# An antibody against a DUF1937 protein, mutation by mutation

One arginine stands out on a helix of our target, met by two aromatic rings and two glutamates of the starting antibody. The target is a DUF1937 domain-containing protein from unclassified Lentisphaerota, possibly just one domain of it. Every structure and outcome here comes from computational prediction, and none is measured.

Here is the target: MIYLASPYSDPDLMVRQQRFLMVCREAANLMRQGEMVYSPIAHGHCISRCGLPFDADYWDAHSRLMLARCESLAVVRLPGWETSVGVQREIEMAKTMGIPIRHVAPRENAPAGAEA

And here is the starting antibody Fv: VH: EVQLQESGPSLVKPSQTLSLTCSVTGDSSEYNPRSWIRKFPGNKLEYMGYIFFEDDTYYHPSLKSRISITRDTSKNQHYLQLSSVTTEDTATYYCANLTGNYWGEGTLVTVSA VL: DIVLTQSPATLSVTPGDSVSLSCRASQSVSESLHWYQQKSHESPRLLIKYAKELYSGIPSRFSGSGSGTDFTLSINSVETEDFGMYFCQQSSEDNITFGGGTKLEIK

A model of the two together, with the target as the first chain:
Amino acid sequence: MIYLASPYSDPDLMVRQQRFLMVCREAANLMRQGEMVYSPIAHGHCISRCGLPFDADYWDAHSRLMLARCESLAVVRLPGWETSVGVQREIEMAKTMGIPIRHVAPRENAPAGAEA
Amino acid sequence: EVQLQESGPSLVKPSQTLSLTCSVTGDSSEYNPRSWIRKFPGNKLEYMGYIFFEDDTYYHPSLKSRISITRDTSKNQHYLQLSSVTTEDTATYYCANLTGNYWGEGTLVTVSA
Amino acid sequence: DIVLTQSPATLSVTPGDSVSLSCRASQSVSESLHWYQQKSHESPRLLIKYAKELYSGIPSRFSGSGSGTDFTLSINSVETEDFGMYFCQQSSEDNITFGGGTKLEIK
Repeated sequence: MIYLASPYSDPDLMVRQQRFLMVCREAANLMRQGEMVYSPIAHGHCISRCGLPFDADYWDAHSRLMLARCESLAVVRLPGWETSVGVQREIEMAKTMGIPIRHVAPRENAPAGAEA
Repeated sequence: EVQLQESGPSLVKPSQTLSLTCSVTGDSSEYNPRSWIRKFPGNKLEYMGYIFFEDDTYYHPSLKSRISITRDTSKNQHYLQLSSVTTEDTATYYCANLTGNYWGEGTLVTVSA
Repeated sequence: DIVLTQSPATLSVTPGDSVSLSCRASQSVSESLHWYQQKSHESPRLLIKYAKELYSGIPSRFSGSGSGTDFTLSINSVETEDFGMYFCQQSSEDNITFGGGTKLEIK
């Protein structure tokens, strides 16, 4: 299982909604390629709208538990990834756990049939 | 060097539908929201709405019965339709990409009999 | 709708003066308040995002402060190119609204 790290936290709900939609598309692109993907944002966005905090401090224990069950951390380079506190936390968790880290470029409109 | 340019008629009659096109160059990403804003006589700005990918839209509540924002990703364009216009819809209409501080030049639309 | 009230409506100053422009929200917008400048015959230009983050390429004489309901845009030593309209905008909830604007003009 791949843990897909992406930026999320912002005071604006519209920004959080946009970030949720972006990572869902990128997760789907990876899954079309046969990857097994866990996105903490795809999981937590709608749940947090049921009256839970959306910030990384609140979700830290949940993220740590799920990352420990993943084989690798993939950081998708969506807008804001360089300065995301949540992404940096997940990178540090993965380093502490000895979990391999890689970066992936966003594919956006990559063809579903892009096999050779 | 992102550029946005509005186009469409400058004169619309009351009760008709106002239709505008925004053409974007230098940025083809669907991850940048596409919006419409208007400026009334007297320098009042109104955020009309935006469209994101998967047809995720936001419309200002006062407009939601009359507004439609759509897009064509193959042309890198997005569109404003505002139905049942009155003289109070006379304004300069801007398209924008709020994530990058890019605005079109604006186009004045006059609603007059 | 969250109403943003900008004051003063007009501010007349001499180049070199330091000024502050006020924006007050009818309810808390946290830090989701942004400042724009619009000069005559130009499109709006983003100056400050999220109350106090100076946008790239904006001169350091511009600064923003505040949180919740009371926000300030400050210009340290106004230059002749700074005259024009200034708008605040909020994006804290499901809607987006602008303030009525402050006109900065030469005395």

Antibody residues are marked HC for heavy chain or LC for light chain, and numbered sequentially along each. Unmarked numbered residues are the target's. Each trial builds on the best design so far, which we call the parent.

## Tryptophan in place of HC Phe52

The predicted binding verdict on this tryptophan: much worse. The parent's phenylalanine, in CDR-H2, rests against the target's Gln18, Leu21 and Met22. The variant has no reliable docking arrangement, perhaps because the larger ring overfills that space.

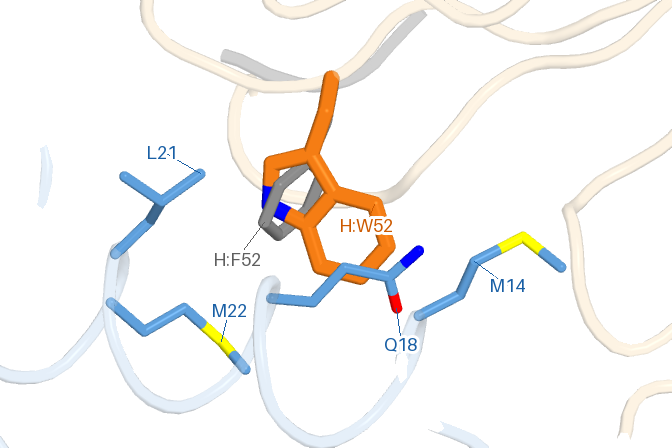
Tryptophan in place of HC Phe52, overlaid on the parent's pose near Gln18, Leu21 and Met22, with the old side chain gray, the new orange and the target blue. Here and below, any dashes link polar atoms that lie close in one sampled model; the discussion ignores those that don't recur across predictions.

## Isoleucine in place of HC Glu30, leucine in place of HC Pro33

This CDR-H1 variant looks, in prediction, like a better binder than the parent. Isoleucine gives up a salt bridge to Arg25, but keeps a backbone hydrogen bond to Glu108 and packs against it. Where proline only grazed Gln18, leucine contacts both Gln18 and Met14.

The pose shifts, adding hydrogen bonds from HC Thr99 to Gln18 and LC His34 to Asp12. Added nonpolar contact may outweigh the lost salt bridge, though we cannot credit either mutation alone. Both carry forward.

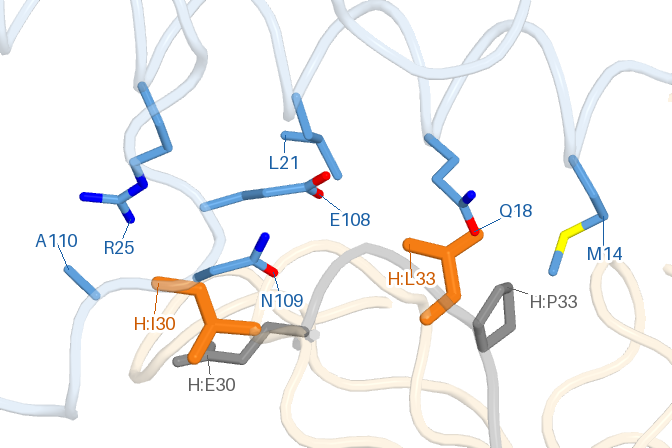
Isoleucine in place of HC Glu30 and leucine in place of HC Pro33, with Met14, Gln18, Arg25 and Glu108.

## Tryptophan in place of HC Tyr50, histidine in place of LC Ser32

Here is the call for this pair: predicted binding is sharply down. The tyrosine lies against Met14 and hydrogen-bonds to Gln17, while the serine brushes Pro11 and Asp12. The variant cannot be placed with confidence, and either larger side chain might crowd the interface.

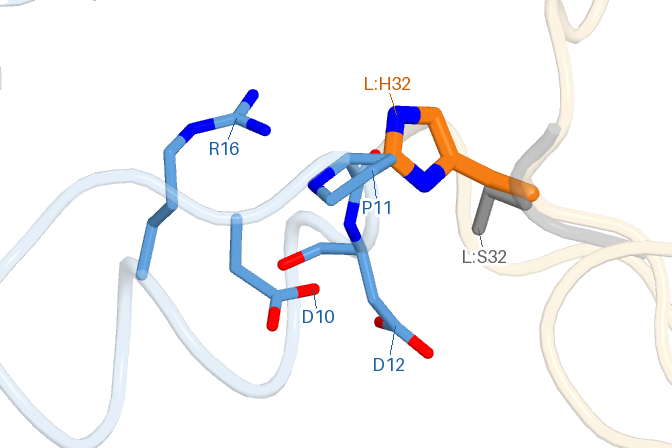
Histidine in place of LC Ser32, overlaid on the parent's pose near Asp10, Pro11 and Asp12.

## Isoleucine in place of both HC Leu33 and HC Thr99

The computed binding verdict on the two isoleucines: greatly worsened. Both original residues touch Met14, and the threonine, in CDR-H3, also contacts Val15 and hydrogen-bonds to Gln18. No dependable pose emerges. The missing hydroxyl could be responsible, as could the altered branching at HC 33.

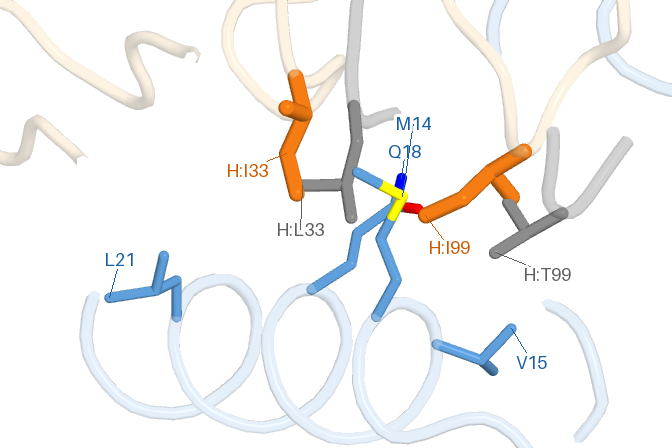
Isoleucine in place of HC Leu33 and HC Thr99, with Met14, Val15 and Gln18.

## Leucine in place of HC Phe53

The leucine variant is predicted to bind better than the parent. Both side chains lie against Arg25, so a ring seems unnecessary there. Elsewhere, HC Leu33 gains a backbone hydrogen bond to Gln18 and LC Glu31 meets Pro11, while HC Ile30 loses packing on Glu108. The smaller residue may let the loops settle differently. We keep it.

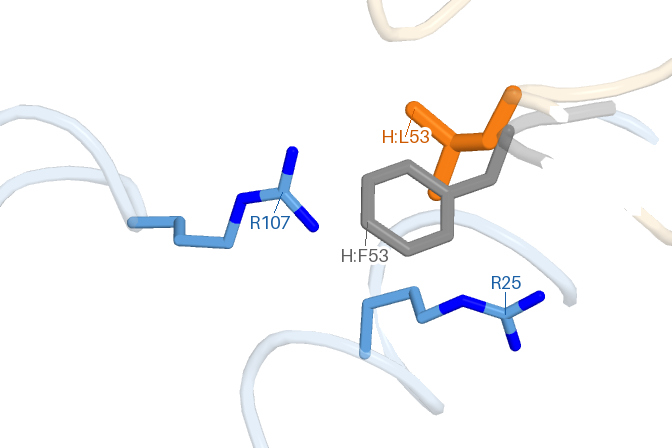
Leucine in place of HC Phe53, with Arg25 and Arg107.

## Asparagine in place of HC Tyr31

The call for asparagine: expected binding falls steeply. The tyrosine spans Met22, Arg25, Glu26 and Leu78, and hydrogen-bonds to Glu26. Asparagine yields no trustworthy pose, presumably because a short amide cannot cover that surface.

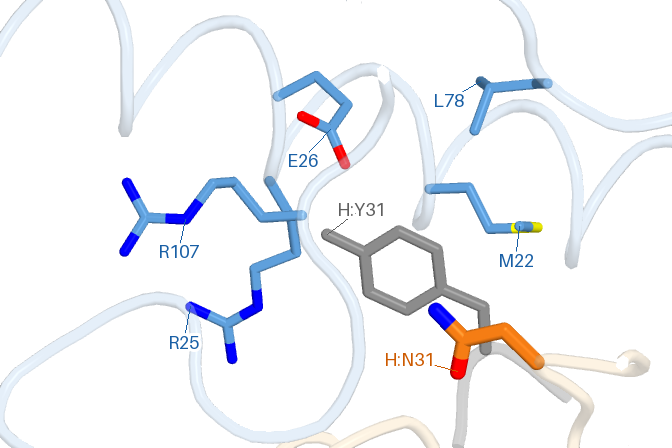
Asparagine in place of HC Tyr31, with Met22, Arg25, Glu26 and Leu78.

## Lysine in place of HC Tyr50, valine in place of HC Leu53

The predicted verdict on these two: binding is far worse. In the parent they contact Met14 and Arg25 respectively, but the variant's placement is uncertain. Lysine may put a charge against nonpolar surface, or valine may be too short.

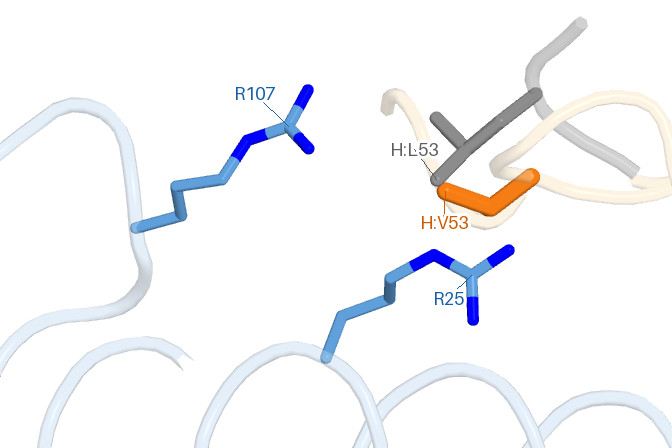
Valine in place of HC Leu53, overlaid on the parent's pose near Arg25 and Arg107.

## Phenylalanine in place of LC Tyr50

The phenylalanine variant looks like a much poorer binder in the model. This CDR-L2 tyrosine lies along Asp10, Pro11 and Asp12, hydrogen-bonding to Asp10. Remove only its hydroxyl and no convincing pose remains, which suggests that this bond helps position the light chain.

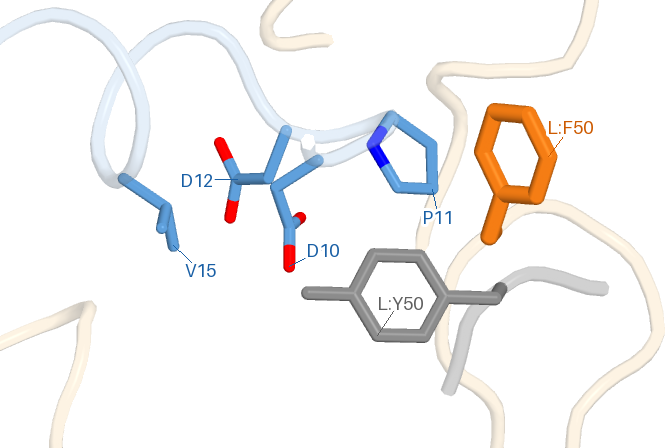
Phenylalanine in place of LC Tyr50, with Asp10, Pro11 and Asp12.

## Threonine in place of LC Glu93

The call for threonine: predicted binding is essentially flat. Old and new side chains both just skim Leu13, so this CDR-L3 position probably contributes little. A few heavy-chain contacts reshuffle, and the parent stays.

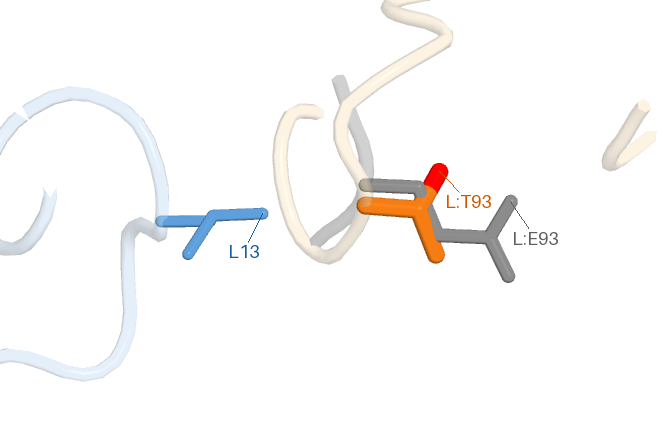
Threonine in place of LC Glu93, with Leu13.

## Glutamate in place of HC Tyr31

The modelled binding verdict on glutamate: much worse. We again remove the ring that covers Met22 through to Leu78, and again get no reliable pose. A negative charge near Glu26 may hurt, but neutral asparagine also fares badly, so losing the tyrosine is the likelier common cause.

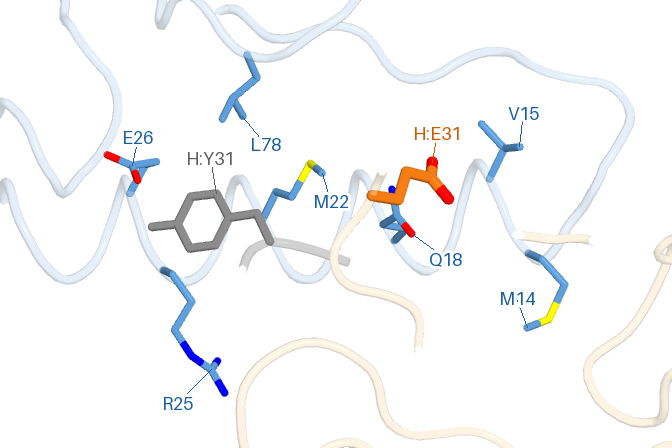
Glutamate in place of HC Tyr31, overlaid on the parent's pose near Met22, Arg25, Glu26 and Leu78.

## Tyrosine in place of HC Asn32, glutamine in place of HC Asp56

This variant is predicted to bind far less well than the parent. Tyrosine, like asparagine, hardly reaches Gln18. Glutamine loses the aspartate's salt bridge to Arg25 and most of its contact with Leu21. HC Asp55 also loses its bridge to Arg25, and HC Tyr31 its packing on Glu26. The disturbance seems to spread, and either mutation could start it.

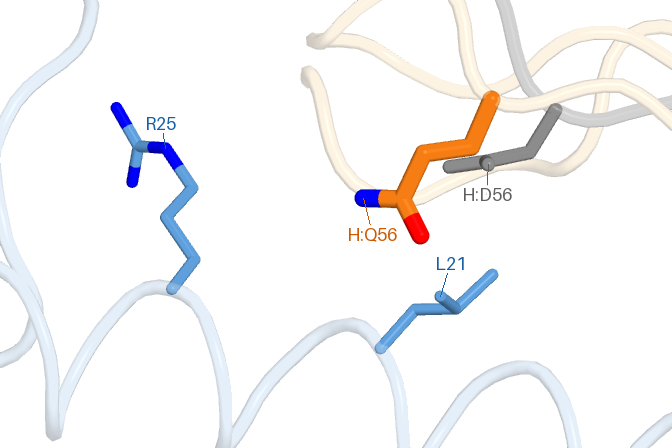
Glutamine in place of HC Asp56, with Leu21 and Arg25.

## Histidine in place of HC Leu33

The call for histidine: computed binding is down a long way. Leucine nestles against Met14 and Gln18, with a backbone hydrogen bond to the latter. Histidine gives no credible pose, suggesting that a rigid, polar ring fits this spot poorly.

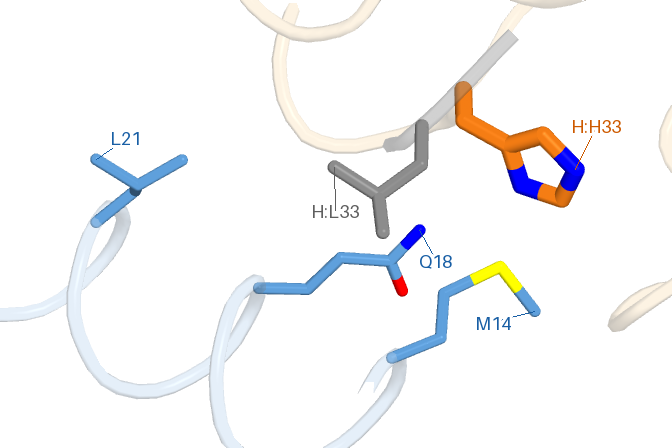
Histidine in place of HC Leu33, with Met14, Gln18 and Leu21.

## Glycine in place of HC Tyr31, aspartate in place of HC Thr99

The predicted binding verdict on this pair: severely worsened. Glycine removes the tyrosine's broad contact, and aspartate brings charge to where threonine touches Met14 and Val15. The docking is unresolved. Losing the tyrosine could suffice, so we learn little about aspartate.

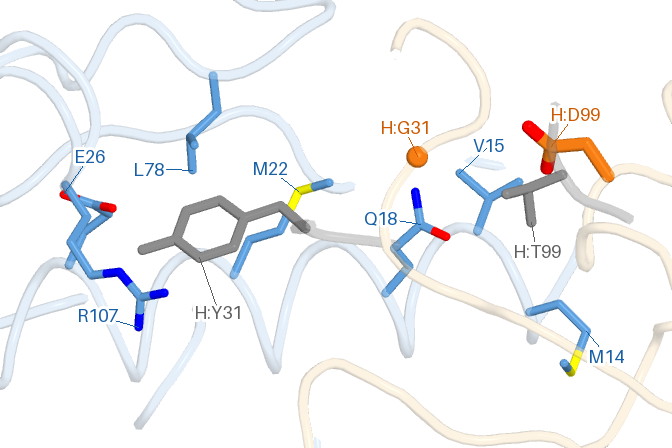
Glycine in place of HC Tyr31 and aspartate in place of HC Thr99, overlaid on the parent's pose near Met14, Val15, Met22 and Glu26.

## Valine in place of HC Asp56, alanine in place of LC Ser32

This variant looks like a better predicted binder than the parent. Valine surrenders the Arg25 salt bridge but, unlike the earlier glutamine, stays against Leu21. Alanine keeps serine's contact with Pro11, and HC Ile30 now packs against Glu108 and Asn109. Each new side chain plausibly suits its nonpolar neighbor, though we cannot separate their effects. Both carry forward.

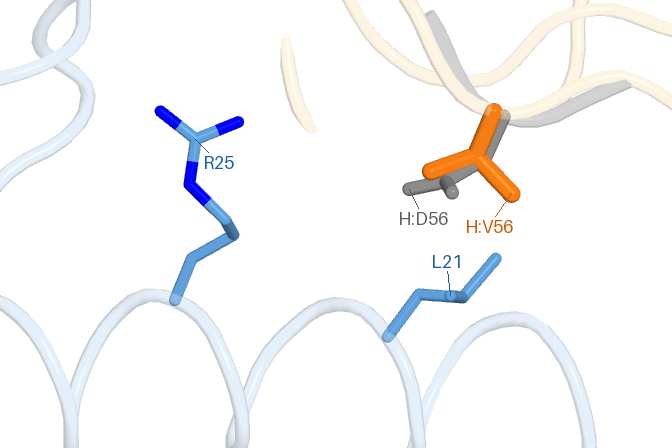
Valine in place of HC Asp56, with Leu21 and Arg25.

## Valine in place of HC Ser35

The call for this valine: predicted binding is down. Serine only grazes Met14, and valine makes no consistent target contact. However, HC Leu33 and HC Thr99 both lose Met14, and the threonine loses Val15 too. The extra bulk may displace these neighbors.

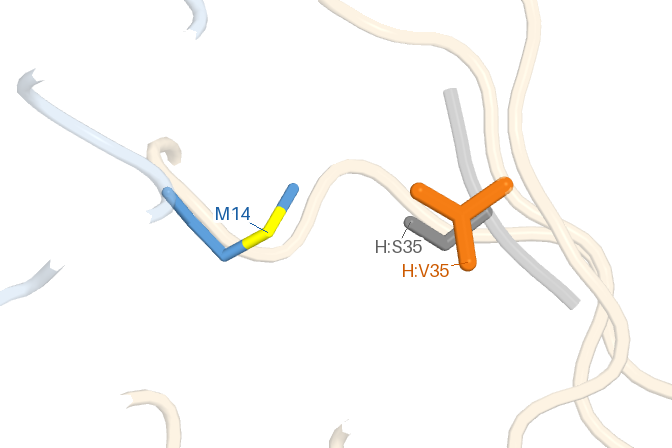
Valine in place of HC Ser35, with Met14.

## Glutamate in place of HC Asp55, leucine in place of LC Ser91

The computed binding verdict here: far worse. Glutamate loses the aspartate's faint touch on Arg25. Leucine keeps a backbone hydrogen bond to Leu13, but trades serine's hydrogen bond to Asp12 for packing against Asp12 and Met14. HC Leu33 also loses its backbone bond to Gln18. Covering a carboxylate while removing its partner may be costly, though the leucine is not tested alone.

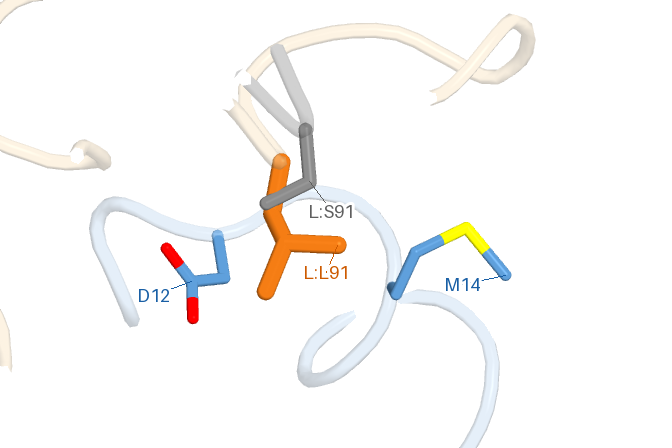
Leucine in place of LC Ser91, with Asp12 and Met14.

## Isoleucine in place of HC Leu98, asparagine in place of LC Ser92

This variant looks like a weaker binder than the parent in prediction. Isoleucine loses leucine's contact with Met14, while asparagine, like serine, scarcely meets Leu13. HC Leu33 also slips off Met14, and LC His34 loses its bond to Asp12. Looser packing around the methionine is a plausible cause, but the two mutations are not separated.

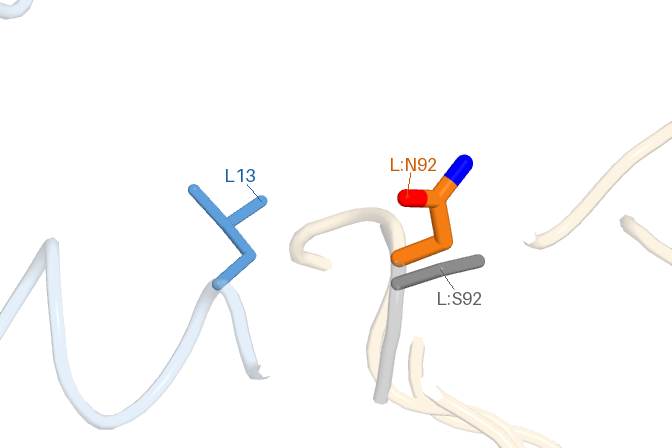
Asparagine in place of LC Ser92, with Leu13.

## What this target wants

The best design carries HC Ile30, HC Leu33, HC Leu53, HC Val56 and LC Ala32. It has a confidently modelled interface and is predicted to bind far better than the start.

Here is its sequence: VH: EVQLQESGPSLVKPSQTLSLTCSVTGDSSIYNLRSWIRKFPGNKLEYMGYIFLEDVTYYHPSLKSRISITRDTSKNQHYLQLSSVTTEDTATYYCANLTGNYWGEGTLVTVSA VL: DIVLTQSPATLSVTPGDSVSLSCRASQSVSEALHWYQQKSHESPRLLIKYAKELYSGIPSRFSGSGSGTDFTLSINSVETEDFGMYFCQQSSEDNITFGGGTKLEIK

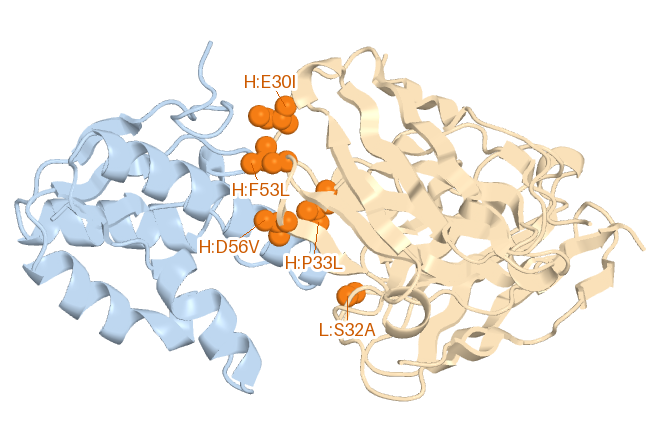
The final complex, with the target pale blue, the binder pale orange and the side chains that differ from the start as orange spheres.

On the target's helical face, the predictions favor tyrosine at HC 31, covering Met22, Arg25, Glu26 and Leu78, and phenylalanine over tryptophan at HC 52. Arg25 appears content with a leucine at HC 53, and two improving trials each give up a salt bridge to it. Those same trials bring isoleucine against Glu108, valine against Leu21 and alanine against Pro11, each as half of a pair.

Around Met14, the predictions favor close nonpolar packing from HC Leu33, HC Leu98 and LC Ile96, with a small serine at HC 35. Nearby, HC Thr99 and HC Tyr50 hydrogen-bond to Gln18 and Gln17. The acidic loop appears to want hydrogen-bond donors: LC Tyr50 for Asp10, and LC His34 and LC Ser91 for Asp12.

The predictions argue against replacing HC Tyr31, adding bulk at HC 35 or HC 52, putting histidine at HC 33, or stripping the hydroxyls that face the target's aspartates.